Interviewer: What is the target, and where does the binder sit?

Designer: It is the G domain of the GTPase Era from Tropheryma whipplei. A 75-residue minibinder lays its strands across a target helix, with a loop reaching alongside. All structures and binding outcomes here are predictions, with no measurements behind them.

Interviewer: The target sequence is: RSGIITLVGRPNVGKSTLINSLVGEHLSITSDKPQTTRRIIRGVISRMNAQIAITDTPGIHKPKTPFGKGLNEMTTCALSASDSIGICLPVNQKIGSGDRFILDKVEAIGPYKKIAIVTKIDRVEKRDLLLKLSEISDLGCNFAAVVPVSAKRAVQIDLLKDVFFENCLN

The starting binder is: MEYEGITIRDFEYKGRKYLLLVKVESEDPDNPSWKLFIAPNDDGDDYSKNVIVEEIKGQKATKETVDKHARKLLN

Co-folded model of the target and the binder:
């Protein structure tokens, strides 16, 4: 069995550090397909009978220029090719318009299984984590899971992998 | 005493320490609602696995109702 999860988030949410923690080795493979949704496979995680490709789509964010708009259209096509979407939200930043733009884009594409990944939890106390979880609850999104993690401290990375294998297989 | 907005407080049950977050969603007397978030509050690095979320409708959030729901969820 196989699956594809695409990770999205504003710049500087800890996505690259998270991917490195999930797979242990950095891998970048660019698709050669002609029409061409640009998709970067960053790594593969494996279990006995299953594999999940973890992909990154650069540039899904609120566009500032016509060029930025073109990149977001390519990223939308890559999201449509995914089995699940992981939305990275850093615990130490408020959910803002950039995050809402990403969520609106994901919702517009279809009813995918969405996983909220609350990053950088090593930066805050548990009361701040509870406040973040309440903020995420207010989004009204149907997340299949909400998983707090710290890639820096390897906190709940194995749990996040378990959640991926539970929710992201084809 | 009725809770308003967001309240965060300590809670102890069966010898374990927890942190409660109570978020009032509606103060409408005919349709009160609130959410309860519970997490262990010990010295470990367990941040999320035991975070319990419940939405309560039809009851106001008071110390009594919050404590009853917290005990039920932790039992």
């Amino acid at each position: 069995r196989s699956g594809i999860i695409t990770l999205v988030g504003r710049p500087n949410v800890g996505k690259s550090t998270l991917i490195n923690s999930l797979v242990g080795e950095h891998l970048s493979i660019t698709s050669d397909k002609p029409q061409t949704t640009r998709r970067i496979i960053r790594g593969v995680i494996s279990r006995m009978n299953a594999q999940i490709a973890i992909t990154d789509t650069p540039g899904i964010h609120k566009p500032k220029t016509p060029f930025g708009k073109g990149l977001n259209e390519m990223t939308t096509c890559a999201l449509s090719a995914s089995d699940s979407i992981g939305i990275c939200l850093p615990v130490n930043q408020k959910i803002g318009s950039g995050d809402r733009f990403i969520l609106d884009k994901v919702e517009a594409i279809g009813p995918y299984k969405k996983i909220a990944i609350v990053t950088k939890i090593d930066r805050v106390e548990k009361r701040d984590l509870l406040l973040k979880l309440s903020e995420i609850s207010d989004l009204g999104c149907n997340f299949a899971a909400v998983v707090p993690v710290s890639a820096k401290r390897a906190v709940q990375i194995d749990l996040l992998k378990d959640v991926f294998f539970e929710n992201c297989l084809n | 005493m009725e809770y308003e907005g967001i309240t965060i407080r300590d809670f102890e049950y069966k010898g374990r320490k927890y942190l409660l977050l109570v978020k009032v969603e509606s103060e409408d007397p005919d349709n009160p609602s609130w959410k309860l978030f519970i997490a262990p509050n010990d010295d470990g690095d367990d941040y999320s696995k035991n975070v319990i979320v419940e939405e309560i409708k039809g009851q106001k959030a008071t110390k009594e109702t919050v404590d009853k729901h917290a005990r039920k969820l932790l039992n």

What is the site made of?

Designer: The target helix carries hydrophobic L129, L130, L131 and L133, with K126 and R127 toward one end and S134, S137 and D138 toward the other. Target residues I121, P148, V155 and Q156 lie nearby. Each mutant is made from the best design so far, the baseline, and compared with it.

Interviewer: Binder F37 rests against target L133 and S134, while loop residue G44 grazes target K126. After F37D and G44A, does predicted binding go down?

Designer: Yes, it goes down, and no reliable pose emerges. Putting a carboxylate against a leucine is a plausible cause, though the two mutations are not separated. Neither is kept.

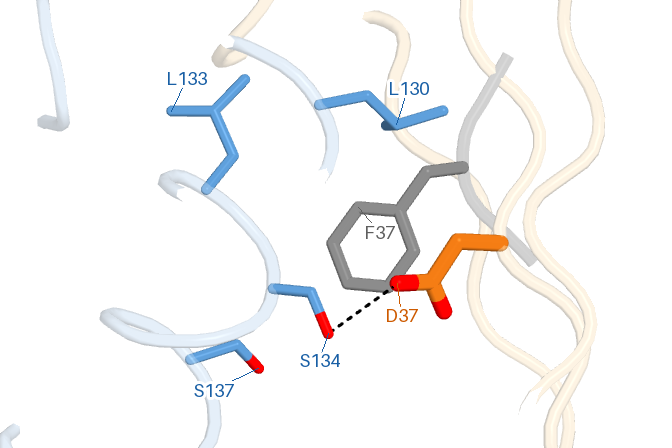
F37D near target L130, L133, S134 and S137, with the old side chain gray, the new one orange and target residues blue. Throughout, dashed lines are the polar contacts of just the one model drawn; the text follows the consensus of the predictions, so the two can differ.

Interviewer: Binder Y47 lies against target I121, K126, L129 and V155, K49 has a backbone hydrogen bond with target Q156, and P29 has no lasting contact. How do the loop mutations P29E, Y47D and K49E look?

Designer: Poor; predicted binding deteriorates, so the baseline stands. The mutant cannot be placed with confidence. Losing the ring from a hydrophobic patch may matter most, but three acidic residues arrive together.

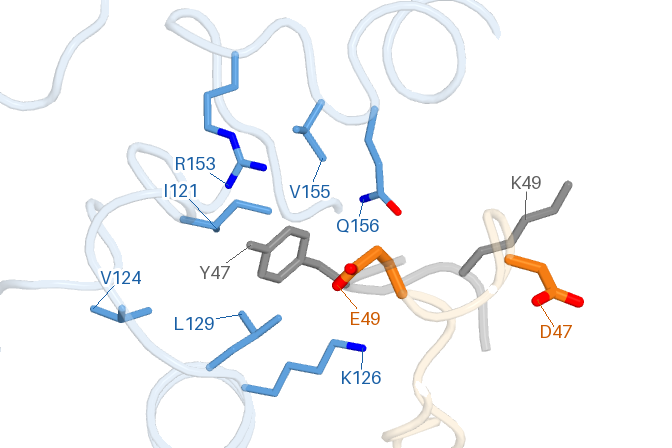
Y47D and K49E laid onto the earlier pose, near target I121, K126, L129, V155 and Q156.

Interviewer: I8, on the binder's first strand, touches target R127 and L131. Does I8L bring stronger predicted binding than the baseline?

Designer: No; it roughly matches the baseline, and I8 stays. Leucine touches target L130 and L131, apparently trading one contact for a comparable one.

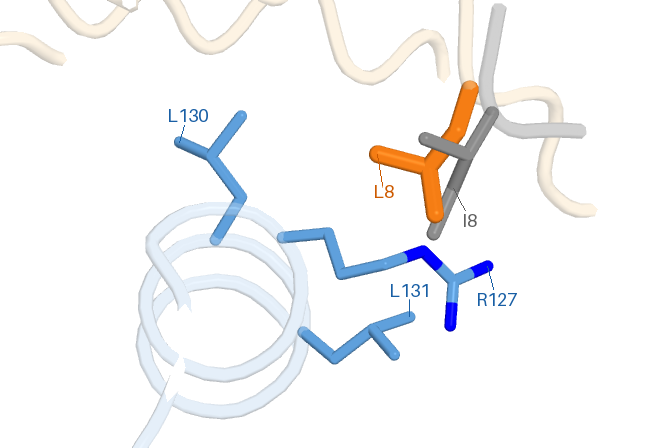
I8L beside target R127, L130 and L131.

Interviewer: On the binder's strands, L19 contacts target K126, R127 and L130, K23 forms a salt bridge with target D138, and F37 meets target L133 and S134. After L19G, K23L and F37I, does predicted binding fall?

Designer: Yes, it falls, and all three are dropped. There is no dependable pose to read. Glycine removes a side chain and may loosen the strand, leucine cannot pair with a charge, and isoleucine offers less surface than phenylalanine. Any could contribute.

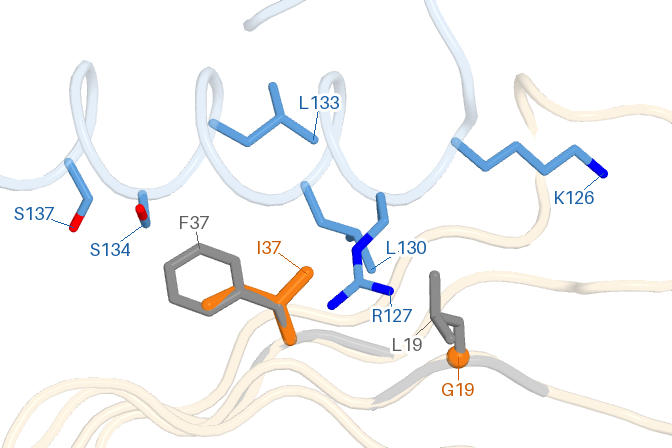
F37I and L19G laid onto the earlier pose, near target K126, R127, L130, L133 and S134.

Interviewer: A39, on the binder's third strand, touches target L130. How does A39I look for binding?

Designer: Promising: predicted binding improves greatly, and this becomes the baseline. Isoleucine reaches target K126 as well as L130, and binder Y47 gains packing against target Q156. The larger side chain probably fills space that alanine leaves empty. Lysine is charged at its tip, but its hydrocarbon stem can suit a hydrophobic neighbour.

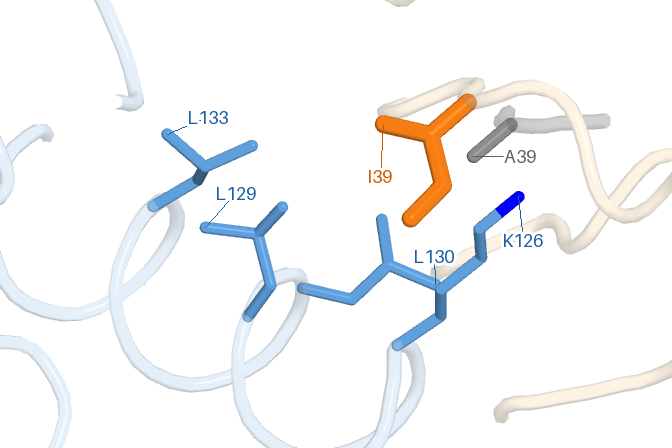
A39I among target K126, L129, L130 and L133.

Interviewer: Binder loop residue D46 has no consistent target contact. Does D46H strengthen predicted binding?

Designer: No, it weakens, so D46 remains. Histidine only brushes target Q156, and the contacts do not explain the loss.

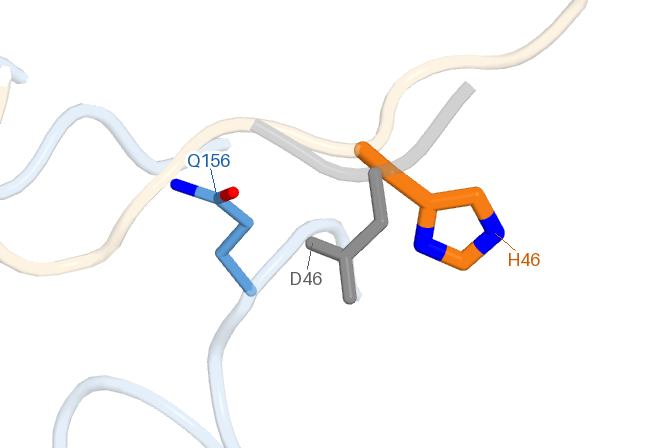
D46H near target Q156.

Interviewer: Binder Y47 now contacts target I121, K126, L129, V155 and Q156, with a backbone hydrogen bond to the last. After Y47E, does predicted binding go down?

Designer: Yes, steeply, and tyrosine stays. Glutamate holds no lasting contact. Binder F37 also loses its packing against target S137, and binder D42 its backbone hydrogen bond with target K126. This single mutation suggests that the ring anchors the loop in a patch ill suited to a carboxylate.

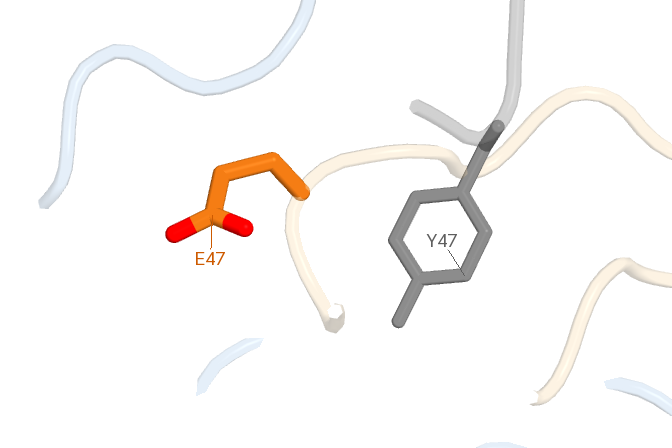
Y47E, with the old binder laid onto the new pose and no target residue close enough to draw.

Interviewer: In this baseline, binder S48 just grazes target Q156, and K49 has no stable contact. How do S48N and K49Y look?

Designer: Promising: computed binding improves, and both enter the baseline. N48 makes a backbone hydrogen bond with target K126, while Y49 settles against target I121, K126, L129 and V155. Binder Y47 gives up I121 and K126, and binder D42 loses its backbone bond with K126. The loop seems to rearrange so that the new tyrosine takes over the patch, though neither mutation can claim the gain alone.

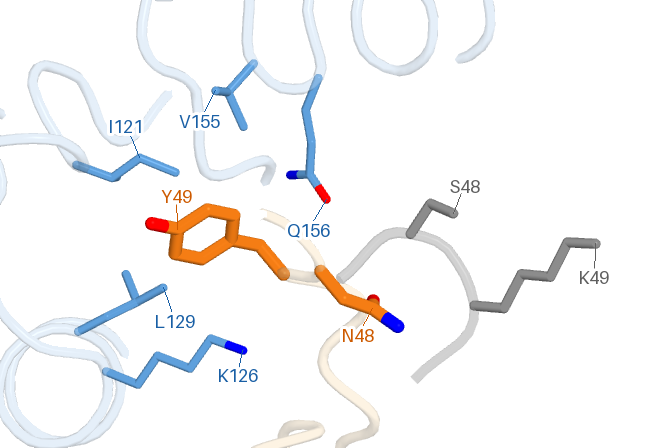
K49Y and S48N near target I121, K126, L129, V155 and Q156, with the old binder laid onto the new pose.

Interviewer: Binder I6 touches target L131, I39 meets target K126 and L130, and N48 has that backbone bond. Do I6W, I39F and N48D bring stronger predicted binding?

Designer: No, it weakens sharply, with no trustworthy pose, and none is carried forward. The two bulky rings may crowd the helix, or the new charge may disturb the loop.

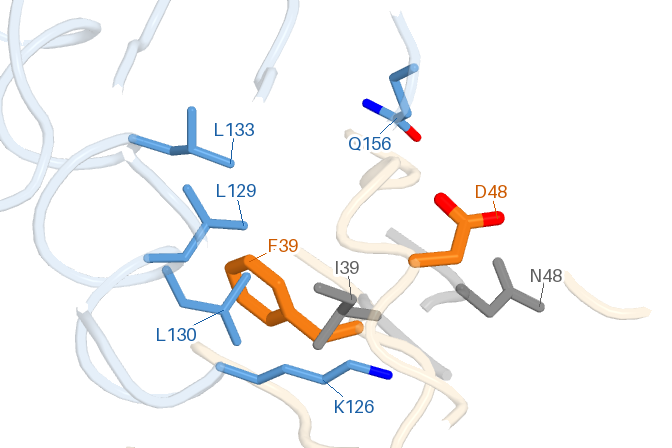
I39F and N48D laid onto the earlier pose, near target K126, L129, L130, L133 and Q156.

Interviewer: L21, on the binder's second strand, sits against target L130 and L131. After L21V, does predicted binding drop?

Designer: Yes, it drops a long way, so leucine stays. The binder no longer has a convincing placement. Valine is also hydrophobic, but it is shorter and branches nearer the backbone, so it probably cannot reach the two target leucines as well.

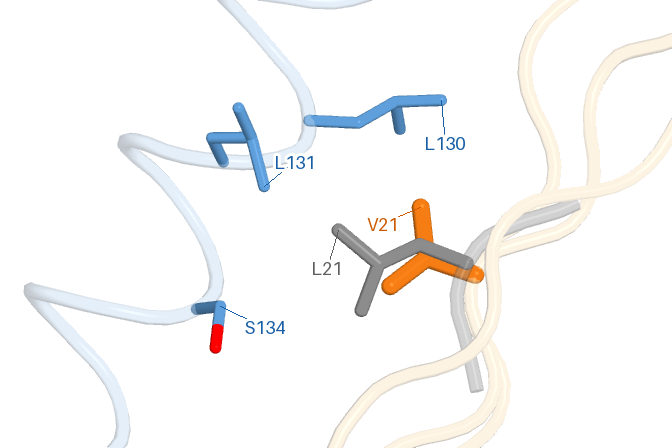
L21V beside target L130, L131 and S134.

Interviewer: Binder K35 skims target S137, D46 now skims target K126, and Y49 covers target I121, K126, L129 and V155. How do K35L, D46Y and Y49H look?

Designer: Poor; modelled binding deteriorates greatly, and the baseline holds. L35 and Y46 remain glancing contacts. H49 keeps three partners but loses target V155. New hydrogen bonds, a backbone one between H49 and target Q156 and another between binder K23 and target S137, do not compensate. The smaller, more polar ring is a likely culprit, though it is not isolated here.

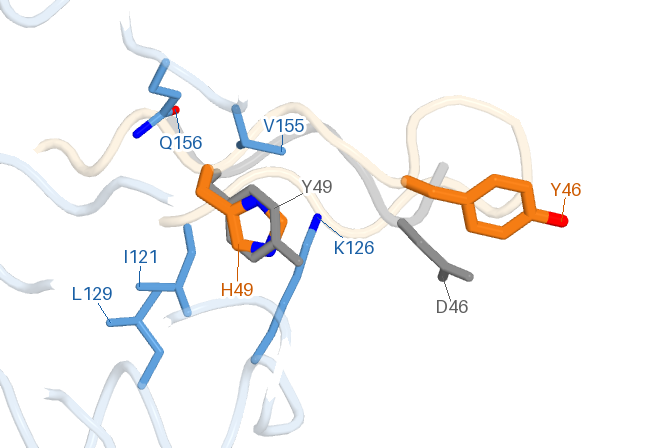
Y49H and D46Y near target I121, K126, L129, V155 and Q156.

Interviewer: With binder Y49 on those same four target residues, does Y49D alone strengthen predicted binding?

Designer: No, it weakens severely, and Y49 is retained. Aspartate makes no sustained contact, and binder N48 loses its backbone bond with target K126. Binder Y47 picks up target K126, L129 and Q156, without rescuing the result. As at position 47, the patch appears to prefer an aromatic ring to an acid.

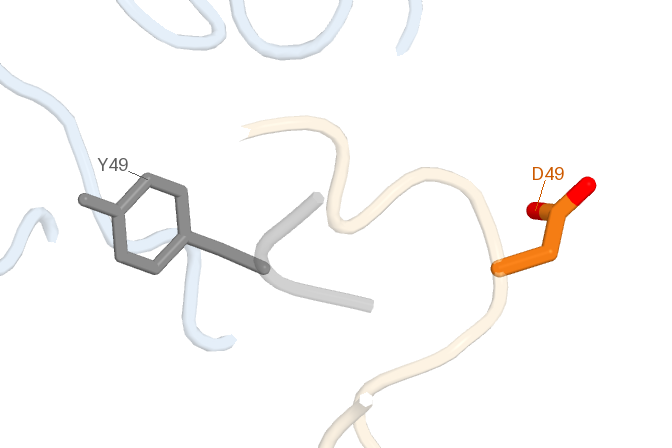
Y49D, with the old binder laid onto the new pose and no target residue near enough to show.

Interviewer: Back to binder I8, against target R127 and L131. After I8W, does predicted binding go down?

Designer: No, it stays about level, and the baseline is unchanged. Tryptophan keeps both contacts and adds target L130, while binder K23 gains a hydrogen bond to target S134. The position seems to have room for bulk without rewarding it.

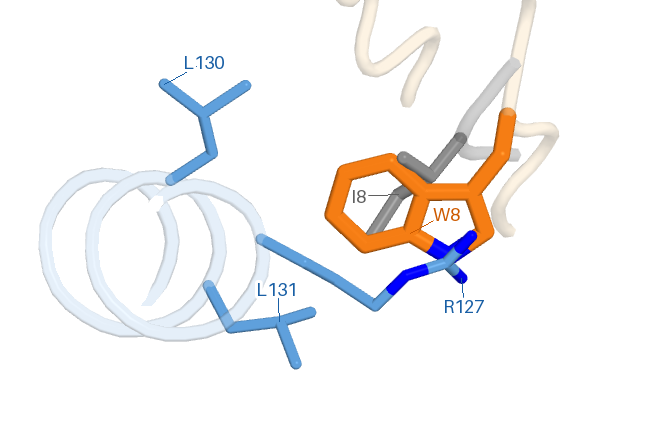
I8W beside target R127, L130 and L131.

Interviewer: K35, on the binder's third strand, only brushes target S137. How does K35V look?

Designer: Unremarkable, with predicted binding essentially unchanged, so K35 stays. Valine has no regular target contact, and there is probably little to lose here.

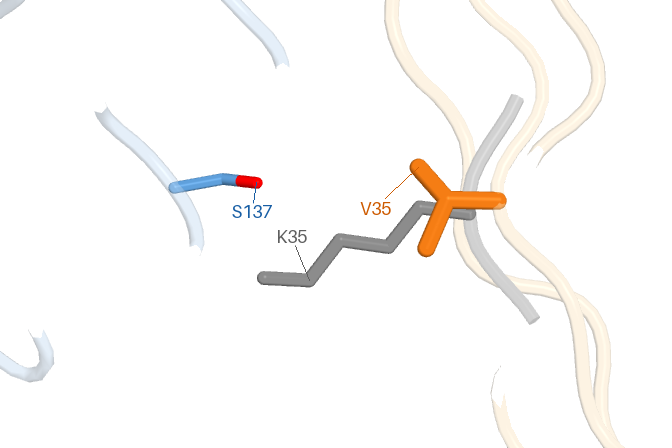
K35V near target S137.

Interviewer: Binder I39 lies against target K126 and L130. Does I39M bring stronger predicted binding than the baseline?

Designer: No; the two are about equal, and isoleucine is kept. Methionine holds both contacts and also reaches target L129. Either medium-sized hydrophobic side chain seems to fill the space adequately.

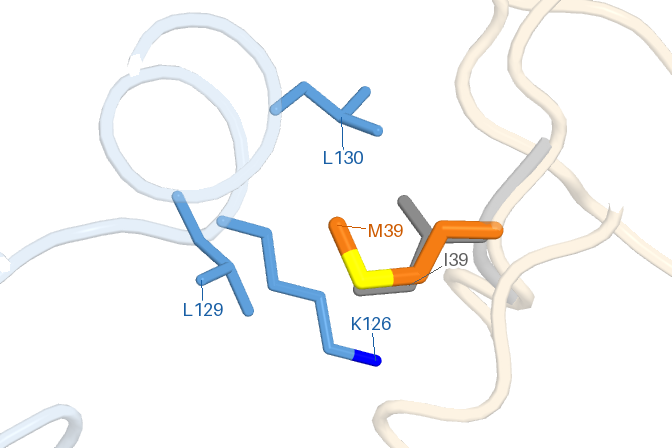
I39M among target K126, L129 and L130.

Interviewer: Binder I8 touches target R127 and L131, E25 sits near the like charge of target D138, and D46 grazes target K126. After I8E, E25H and D46E, does predicted binding fall?

Designer: No, it stays roughly level, and none is adopted. E8 contacts target R127 and forms a salt bridge with it, but loses L131. H25 has no firm contact, E46 still grazes target K126, and binder K23 gains packing against target D138. Better charge pairing may offset lost hydrophobic contact, or each change may simply matter little.

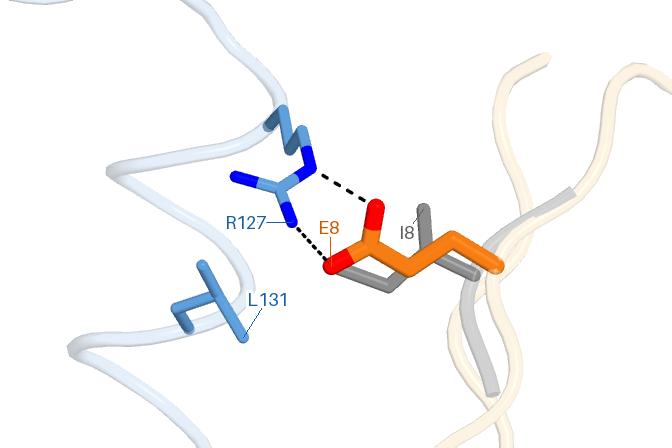
I8E beside target R127 and L131.

Interviewer: Binder I39 meets target K126 and L130, N48 has its backbone bond with K126, and Y49 covers the patch around target I121. How do I39Q, N48E and Y49H look?

Designer: Poor; predicted binding deteriorates heavily, no reliable pose remains, and the mutant is set aside. Making two packing residues more polar could explain it. Both mutants containing Y49H fare badly, but each carries other mutations.

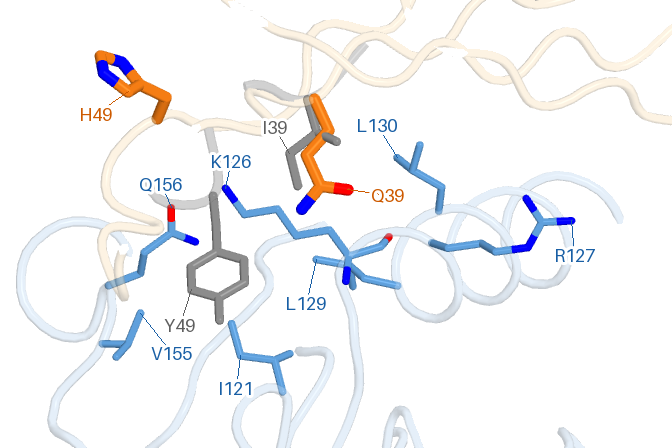
Y49H and I39Q laid onto the earlier pose, near target I121, K126, L129, L130 and V155.

Interviewer: Binder D46 lightly touches target K126, V51 rests on target L133, and H69, in the binder's helix, has no steady partner on the target. Do D46P, V51I and H69L bring stronger predicted binding?

Designer: Yes, stronger binding is predicted, and all three join the baseline. P46 has a backbone hydrogen bond with target K126, I51 reaches target L129 as well as L133, and L69 still makes no lasting contact. Proline may stiffen the loop while isoleucine extends the hydrophobic surface, but their shares, and any effect of L69, are unresolved.

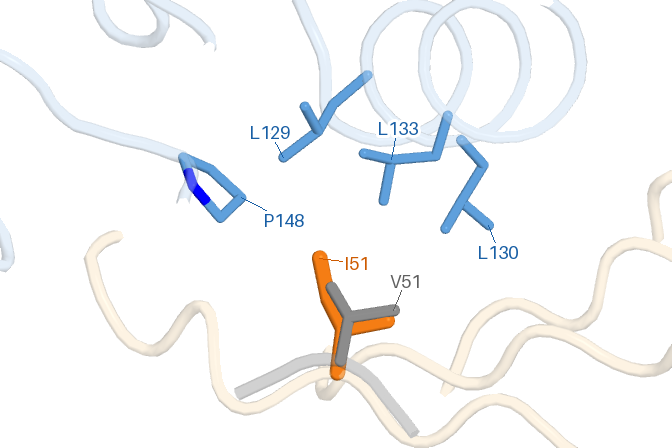
V51I near target L129, L130, L133 and P148.

Interviewer: Which design comes out best overall?

Designer: The one carrying A39I, D46P, S48N, K49Y, V51I and H69L. Its predicted binding is far better than the starting binder's, and its interface is modelled with confidence. Its sequence is: MEYEGITIRDFEYKGRKYLLLVKVESEDPDNPSWKLFIIPNDDGDPYNYNIIVEEIKGQKATKETVDKLARKLLN

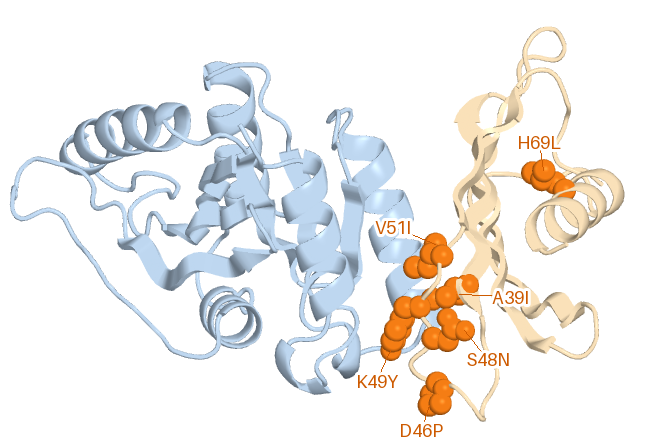
The final complex, with the target pale blue, the binder pale orange and side chains that differ from the start as orange spheres.

Interviewer: What does this target want from a binder?

Designer: The predictions favor well-fitted hydrophobic side chains along the target's leucine-rich helix. Binder position 21 does much better with leucine than valine, and position 39 suits isoleucine or methionine against target K126 and L130. Binder L19, F37 and I51 extend that surface, and K23 pairs with target D138, although these four change only in combination with other mutations.

They also favor a loop tyrosine over target I121, K126, L129 and V155. Binder Y49 fills that role in the final design, with Y47 alongside against target R153 and V155. Binder P40, P46 and N48 add backbone hydrogen bonds with target K126.

Interviewer: And what should it avoid?

Designer: The predictions disfavor an acid in place of the anchoring tyrosine, and a shortened side chain at binder position 21. Phenylalanine or glutamine at 39 and histidine at 49 are suspect, on the evidence of combined mutations only. Binder positions 8 and 35 can accept substitutions but show no predicted gain, even when tryptophan at 8 touches more of the target.